Single-residue changes in a nanobody designed against a colicin/pyocin immunity protein

The target was a colicin immunity protein/pyocin immunity protein from Betaproteobacteria.

Target sequence, possibly one domain of the protein: MNYLTYEAYLDEVTTLLTELYDLDDDAAIKLVMDAQEAEYFSPHDDHEEMRTLERAKEDAVALYQAKQNRNQTQHKQQLRVKGKKRT

Starting nanobody, numbered sequentially along the chain: EVQLVESGGGLVQPGGSLRLSCAASGVDLSDYRAGWFRQAPGKGREFVATHKRYGNIVRTNYADSVKGRFTISRDNAGNSVYLQMNSLRAEDTAVYYCLFQKFDFGGGVSLYRYWGQGTQVTVSS

Folding the sequences together gives this model.
Amino acid sequence: MNYLTYEAYLDEVTTLLTELYDLDDDAAIKLVMDAQEAEYFSPHDDHEEMRTLERAKEDAVALYQAKQNRNQTQHKQQLRVKGKKRT
Amino acid sequence: EVQLVESGGGLVQPGGSLRLSCAASGVDLSDYRAGWFRQAPGKGREFVATHKRYGNIVRTNYADSVKGRFTISRDNAGNSVYLQMNSLRAEDTAVYYCLFQKFDFGGGVSLYRYWGQGTQVTVSS
């Protein structure tokens, strides 16, 4: 057995977020759950060969970086414009 | 009830070795991530090492400060975890805690986590 189950994969990504970035449990859970809702993990669910330990680390890094990028974008928007319509 | 019992701490000279043990009872934790954390005086609890078994594949990870000196291992049943600490330094002085943890994503998310009570490791001349 060379591939994680889907649930073990999400557990591994969540755990890596806490290990690599010192995120508390709730922050790590939210990041992974939001990504799952956005269908980030649909290819992983569909294809067992994507559920490797190496890819889990890559996903943890990618999810954290995307979080940091969103924070920077929100900060700039808050400094410049208020009342933007949301979609 | 679940109980985690740590042992193996003590006083040791720099360059020495210790082996910590943590035995879980009351439930099967073989599919949980096992790990060790430590807390030095005046500091927060910091990650030391983890061990997770996926069938025949084992994932381990180590804090940079202990790589090459510490080794985490687990018994075949998966309910005891060990930390072999070699080449100990004064900076390794801390209370060491074992941990078993799992994020369960079935239908939502639940965190299951069990901590030991800690064992003191003191590295001093």

All structures and binding effects described here were computed, not measured.

Trial 1. The change L111->F in CDR3 left predicted binding about the same as in the starting design. The leucine lay against target D25, and the phenylalanine kept that contact while also reaching target I29. Hydrogen bonds appeared elsewhere, from binder R33 to target T18 and from binder Q101 to target D25. The larger ring was accommodated, but the added contacts brought no evident benefit. The starting sequence remained the working design.

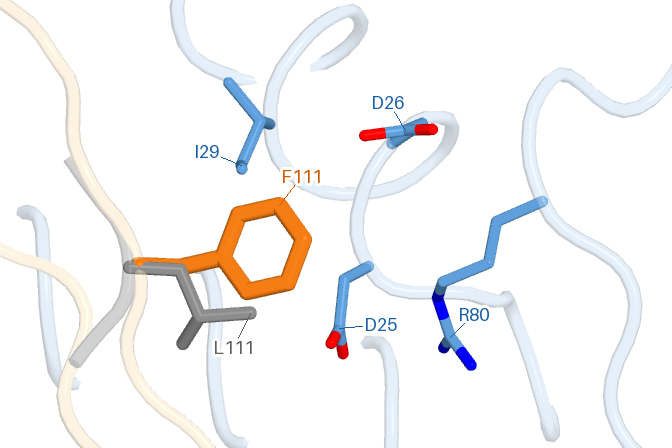
Close-up of L111->F, with the old side chain in gray, the new one in orange, and target D25, D26, I29 and R80 in blue. In every panel, a dashed line is a polar contact in that particular model; a bond that most other predictions lack is treated as absent in the text.

Trial 2. With F105->E in CDR3, computed binding went down sharply. The phenylalanine had rested on a largely nonpolar patch formed by target L10, D11, T14, V32 and M33. The variant could not be placed on the target with confidence, so its contacts were unknown. A likely explanation was that glutamate removed the ring covering this patch and brought a negative charge toward target D11. The change was discarded.

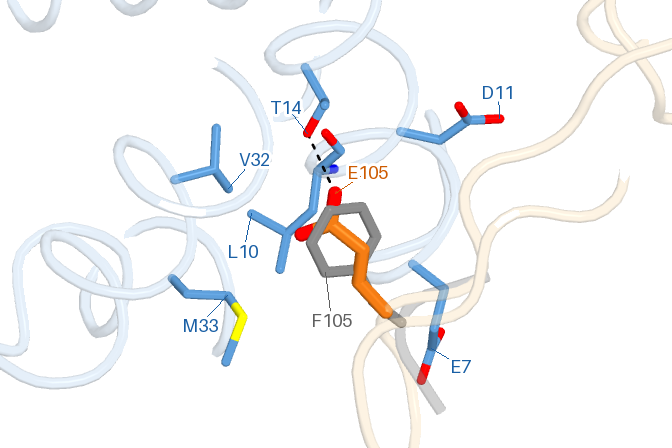
The change F105->E, shown with target E7, L10, D11, T14, V32 and M33.

Trial 3. T50->R in CDR2 came out far behind the working design in the prediction. The threonine had formed a hydrogen bond with target E19, whereas the arginine variant gave no reliable model of the complex. Arginine can pair with glutamate, but it needs room to do so, and its long side chain may not have fitted where the short threonine already reached. The binder kept T50.

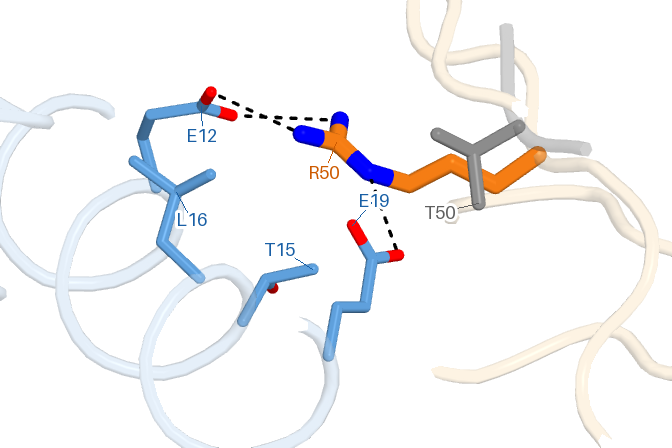
The change T50->R, shown with target E12, T15, L16 and E19.

Trial 4. The F105->Y variant was predicted to bind more tightly. Tyrosine preserved the contacts of this CDR3 ring with target L10, D11, T14, V32 and M33, and added a hydrogen bond to T14. Because the two side chains differ only by a hydroxyl group, the gain probably came from engaging a polar group on the patch while keeping its nonpolar surface covered. Y105 was carried into the working design.

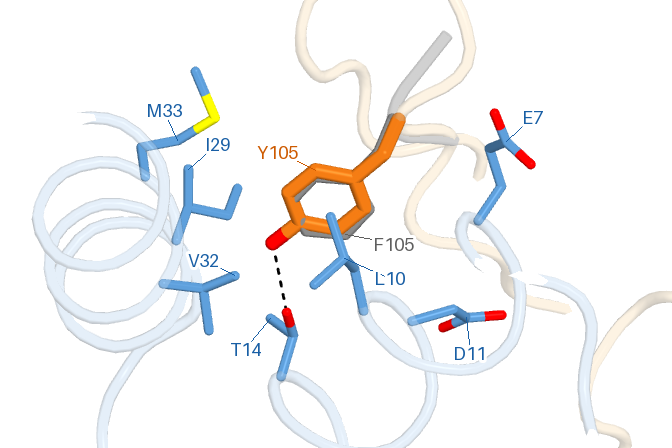
Close-up of F105->Y among target residues including L10, D11, T14, V32 and M33.

Trial 5. G106->A, at the next position in CDR3, made no appreciable difference to computed binding. Glycine and alanine alike only grazed target E7. Binder T50 gained a close contact with target E19, as did binder Y105 with target E7, but the added methyl group itself appeared to have little surface to engage. The working design retained G106.

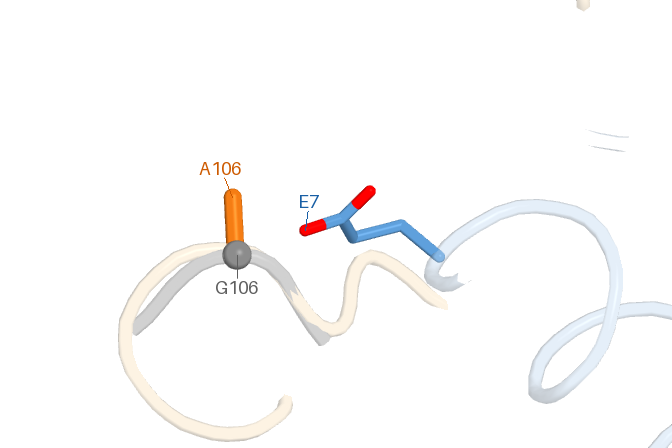
Close-up of G106->A with target E7.

Trial 6. After Y105->N, the nanobody was predicted to bind much more weakly. Asparagine touched only target L10, giving up the tyrosine's contacts with D11, T14, V32 and M33 as well as its hydrogen bond to T14. A new contact between binder T50 and target E19 did not compensate. Since asparagine is uncharged, the result suggested that losing the broad ring was costly even without charge repulsion. Y105 stayed.

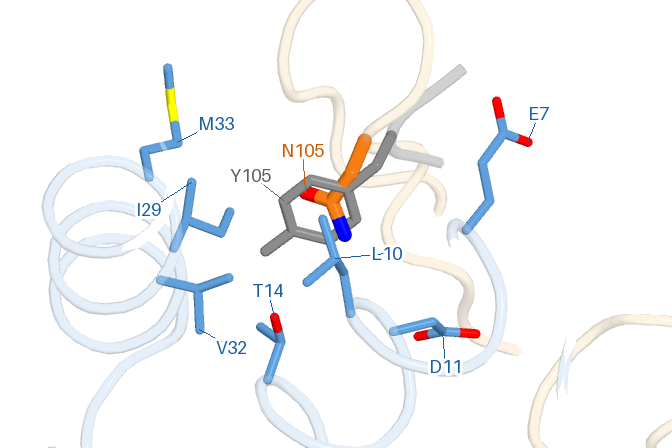
The change Y105->N, with target residues including L10, D11, T14, V32 and M33.

Trial 7. T50->N came out about level with the working design in the prediction. Like threonine, asparagine formed a hydrogen bond from CDR2 to target E19, and elsewhere binder R33 gained a salt bridge with target D11. Set against the arginine of trial 3, this suggested that a compact, neutral hydrogen-bond donor suited the position. The change was not adopted.

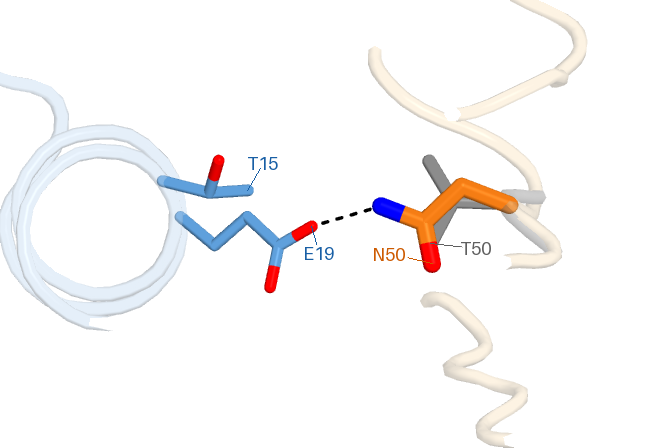
Close-up of T50->N with target T15 and E19.

Trial 8. Computed binding went down with V109->Y in CDR3. Both side chains lay against the hydrophobic target residues I29 and M33, so the larger one found no new partner. Binder Q101 gained a hydrogen bond to target D25, while binder Y105 lost its contact with target D11. The extra bulk may have disturbed the seating of Y105, which shared target M33 with this position. V109 was kept.

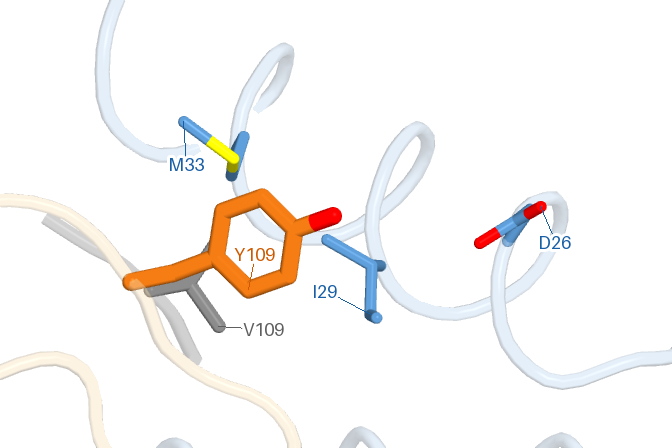
The change V109->Y, shown with target D26, I29 and M33.

Trial 9. L111->V in CDR3 came out ahead in the prediction. The leucine had pressed against target D25, whereas the shorter valine only brushed D25 and I29. Elsewhere, binder Q101 formed a hydrogen bond with target D25, and binder T50 and R59 gained contacts with target E19 and L16, respectively. Trimming a nonpolar group beside an aspartate may have let the interface settle better. The Q101 bond was not a sufficient explanation, however, because it had also appeared in trials 1 and 8 without a gain. V111 joined Y105 in the working design.

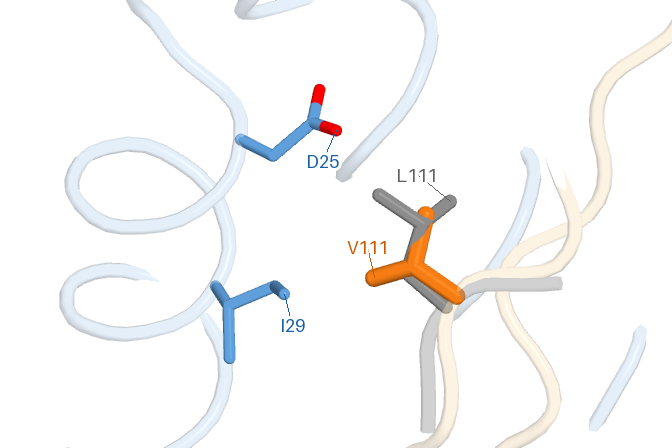
Close-up of L111->V with target D25 and I29.

Trial 10. With Y54->W in CDR2, computed binding went up. Tryptophan lay against target L4, E12 and L53, as tyrosine had, but lacked its hydrogen bond to E12. Binder K52 gained a salt bridge with that glutamate, and binder F103 lost contact with target T15. The larger indole ring plausibly covered the target leucines more fully, while the lysine gave E12 another polar partner. W54 was carried forward with Y105 and V111.

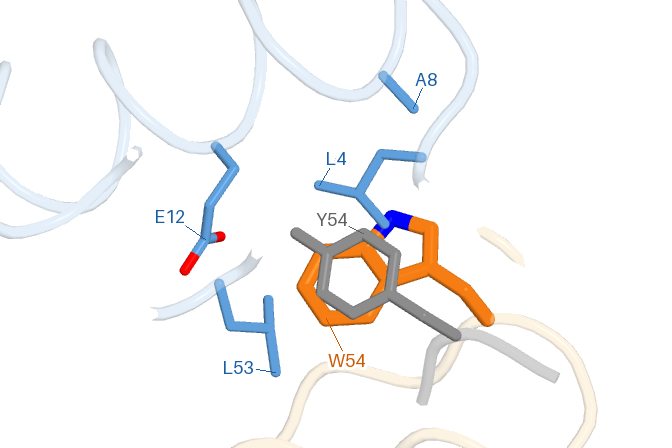
The change Y54->W, shown with target L4, A8, E12 and L53.

Trial 11. The R59->K variant, altered in CDR2, was predicted to bind far more weakly. Arginine had formed salt bridges with target E12 and E19 and lain along E12 and L16. Lysine kept the bridge to E12 and touched target L53, but no longer reached E19 or L16. Binder T50 also lost its hydrogen bond and close contact with target E19, and binder K52 lost its bridge to target E12. Positive charge alone thus seemed insufficient: the broad guanidinium group of arginine could span the glutamates and probably supported the surrounding polar network. R59 was retained.

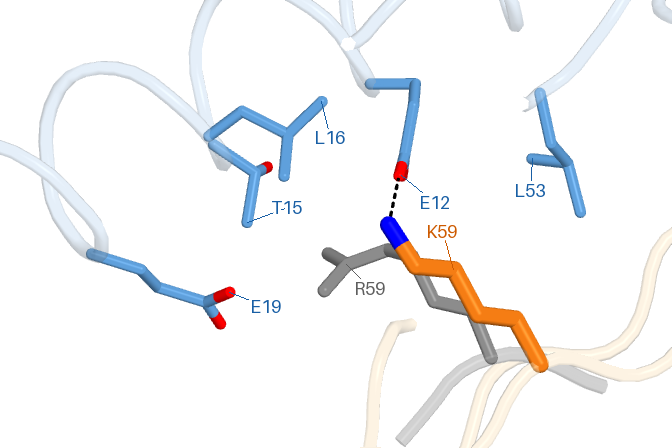
Close-up of R59->K with target E12, T15, L16, E19 and L53.

Trial 12. Predicted binding was essentially unchanged by R33->N in CDR1. In the working design, the arginine touched target T15 and E19 and formed a salt bridge with E19. Asparagine kept the T15 contact and made a hydrogen bond to E19 instead. Binder F103 and Y105 gained contacts with target T15 and E7, respectively, while binder R59 no longer lay against target E12 and binder Q101 lost its bond to target D25. A neutral polar group appeared adequate here, but offered no advantage, and R33 stayed.

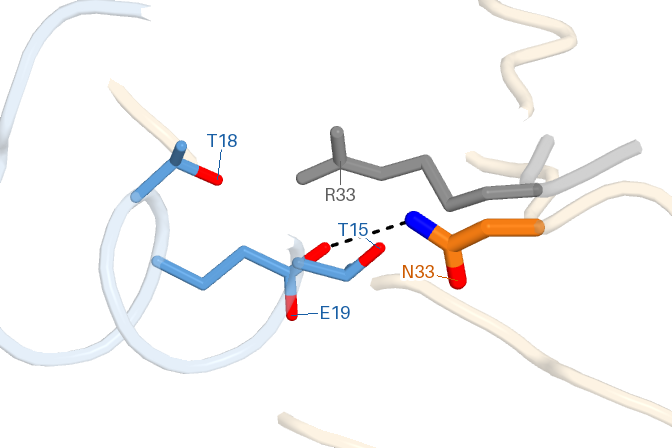
The change R33->N, shown with target T15, T18 and E19.

Trial 13. K52->R in CDR2 held computed binding about steady. Arginine reproduced the lysine's salt bridges with target D11 and E12 and added a hydrogen bond to target T15. Binder W54, I57 and F103 also picked up contacts with target A8, Y3 and T15, respectively. Unlike binder position 59, this site seemed to be served equally by either basic residue. The working design kept K52.

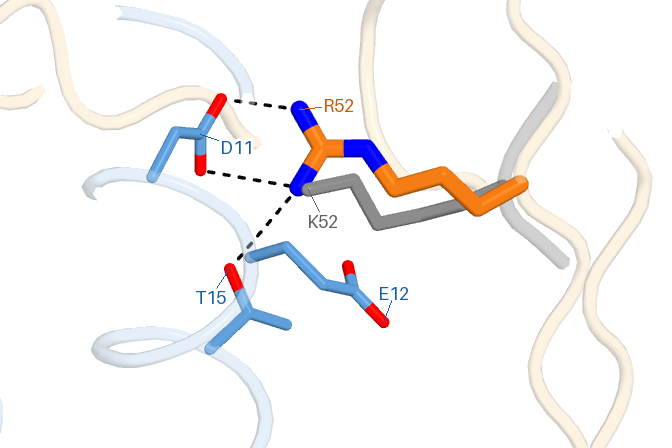
Close-up of K52->R with target D11, E12 and T15.

Trial 14. Y105->M fell far behind in the prediction. The tyrosine at this stage contacted target L10, D11, T14 and V32, with its hydrogen bond to T14 intact. Methionine reached the nonpolar target residues L10, V32 and M33 but lost D11 and T14, while binder F103 regained contact with target T15. Together with the earlier variants at this position, the result implied that hydrophobic character was not enough and that a flat, rigid ring fitted the patch better. The change was rejected.

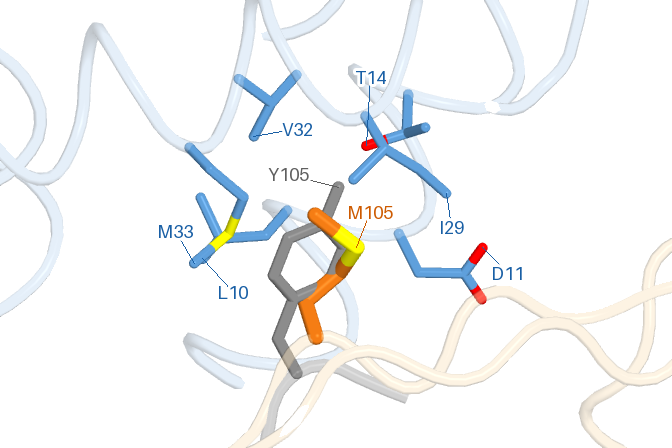
The change Y105->M, shown with target L10, D11, T14, I29, V32 and M33.

Trial 15. F103->R in CDR3 lowered computed binding. The phenylalanine had lain against target D11, T14, D25 and I29, with a hydrogen bond from its backbone to D11. Arginine still touched T14 and I29, formed salt bridges with D11 and D25, and made hydrogen bonds to target T15 and the backbone of D11. Binder Y105 gained a contact with target E7 and a hydrogen bond to D11 but lost target V32, and binder Q101 lost its bond to D25. The new polar interactions may not have repaid the cost of stripping water from charged groups and removing the ring. F103 was kept.

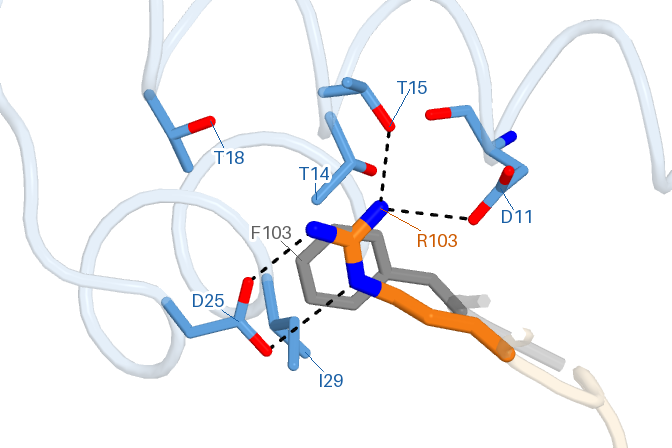
Close-up of F103->R with target D11, T14, T15, T18, D25 and I29.

Trial 16. With T50->H in CDR2, the nanobody was predicted to bind much more weakly. Histidine kept a hydrogen bond to target E19 but lacked the threonine's close fit against it. Binder R33 lost its salt bridge to E19, while binder W54 and framework residue N61 gained contacts with target A8 and E19, respectively. These shifts did not fully explain so large a drop, since trial 12 had traded the same bridge for a hydrogen bond without penalty. Crowding was a plausible cause, given that asparagine was tolerated here and arginine was not. T50 remained.

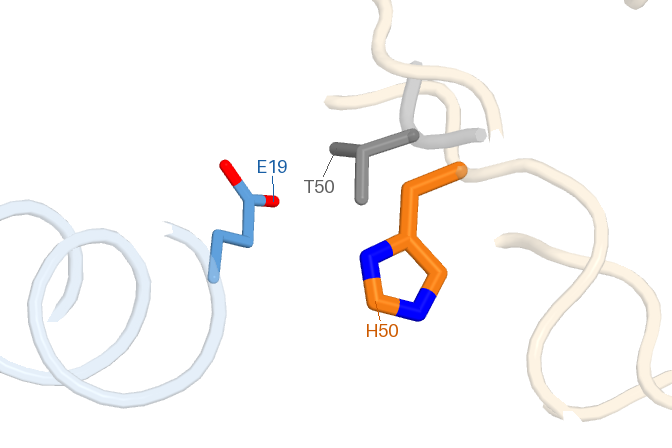
The change T50->H, shown with target E19.

Trial 17. K102->D in CDR3 came out behind in the prediction. The lysine had made only marginal contact with target D11, but the aspartate placed a negative charge close to that acidic side chain. Repulsion was the likely cause, suggesting that charge could matter even at a position with little direct contact. The change was dropped.

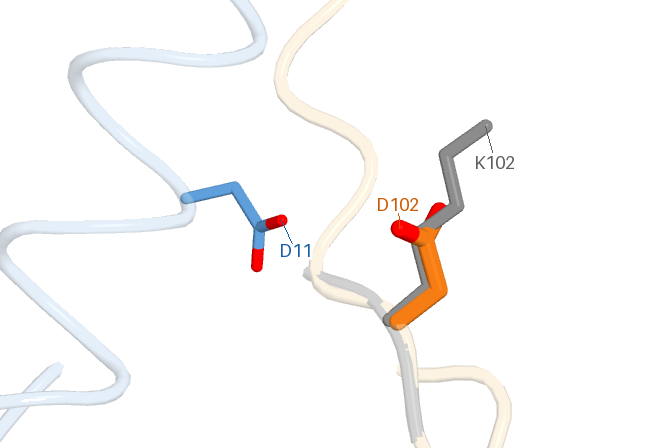
Close-up of K102->D with target D11.

Trial 18. K102->R left computed binding about where it was. Like lysine, arginine scarcely reached target D11. The backbone of binder G106 gained a hydrogen bond to target E7, but binder D104 came near the like charge of E7, and binder Y105 lost contact with target D11. Read with trial 17, this suggested that either basic residue was acceptable near this acidic surface. K102 was retained.

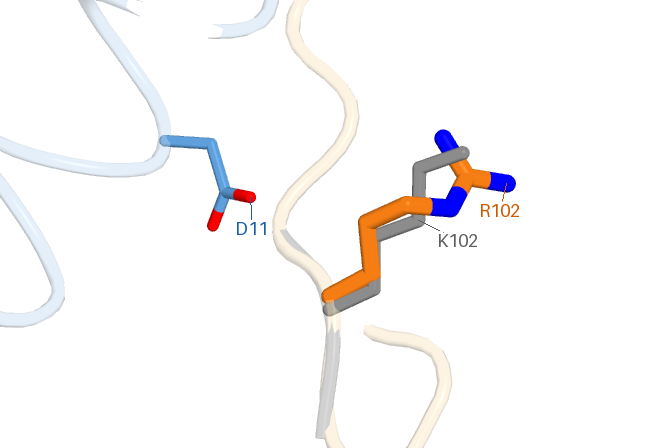
The change K102->R, shown with target D11.

The best design overall carried Y54->W/F105->Y/L111->V. It was predicted to bind far more tightly than the starting nanobody, and its interface was modelled with confidence.

Final sequence: EVQLVESGGGLVQPGGSLRLSCAASGVDLSDYRAGWFRQAPGKGREFVATHKRWGNIVRTNYADSVKGRFTISRDNAGNSVYLQMNSLRAEDTAVYYCLFQKFDYGGGVSVYRYWGQGTQVTVSS

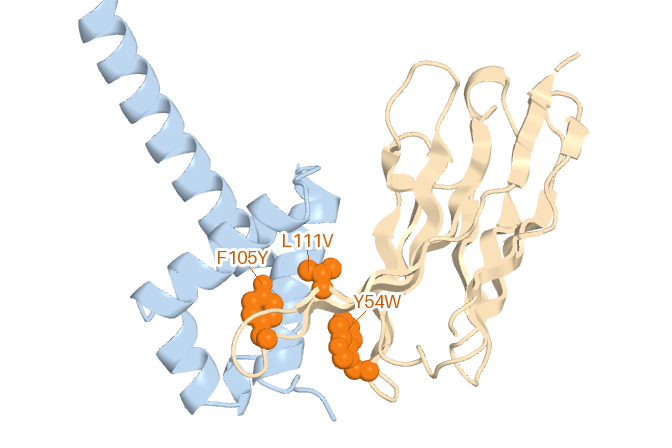
The whole final complex, with the target in pale blue, the binder in pale orange, and the side chains that differ from the start as orange spheres.

Taken together, the predictions favored a binder that covered the target's nonpolar patches with aromatic rings and met its acidic helical surface with basic or small polar groups. Binder position 105 needed a ring over target L10, T14 and V32, with tyrosine ahead of phenylalanine. Phenylalanine was preferred to arginine at binder position 103, against target T14 and I29, and tryptophan to tyrosine at position 54, against target L4 and L53. The polar part of the interface favored arginine at binder position 59 to span target E12 and E19, threonine or asparagine at 50 to bond with E19, and lysine or arginine at 52 to pair with D11 and E12. Binder F47 and N61 also met target E19, and binder R113 paired with target D25, but these positions were not varied.

The predictions also favored the compact valine at binder positions 109 and 111, and were indifferent to the changes tried at 33 and 106. They argued against nonaromatic residues at 105, bulky ones at 50 or 109, lysine at 59, and a negative charge at 102 beside target D11.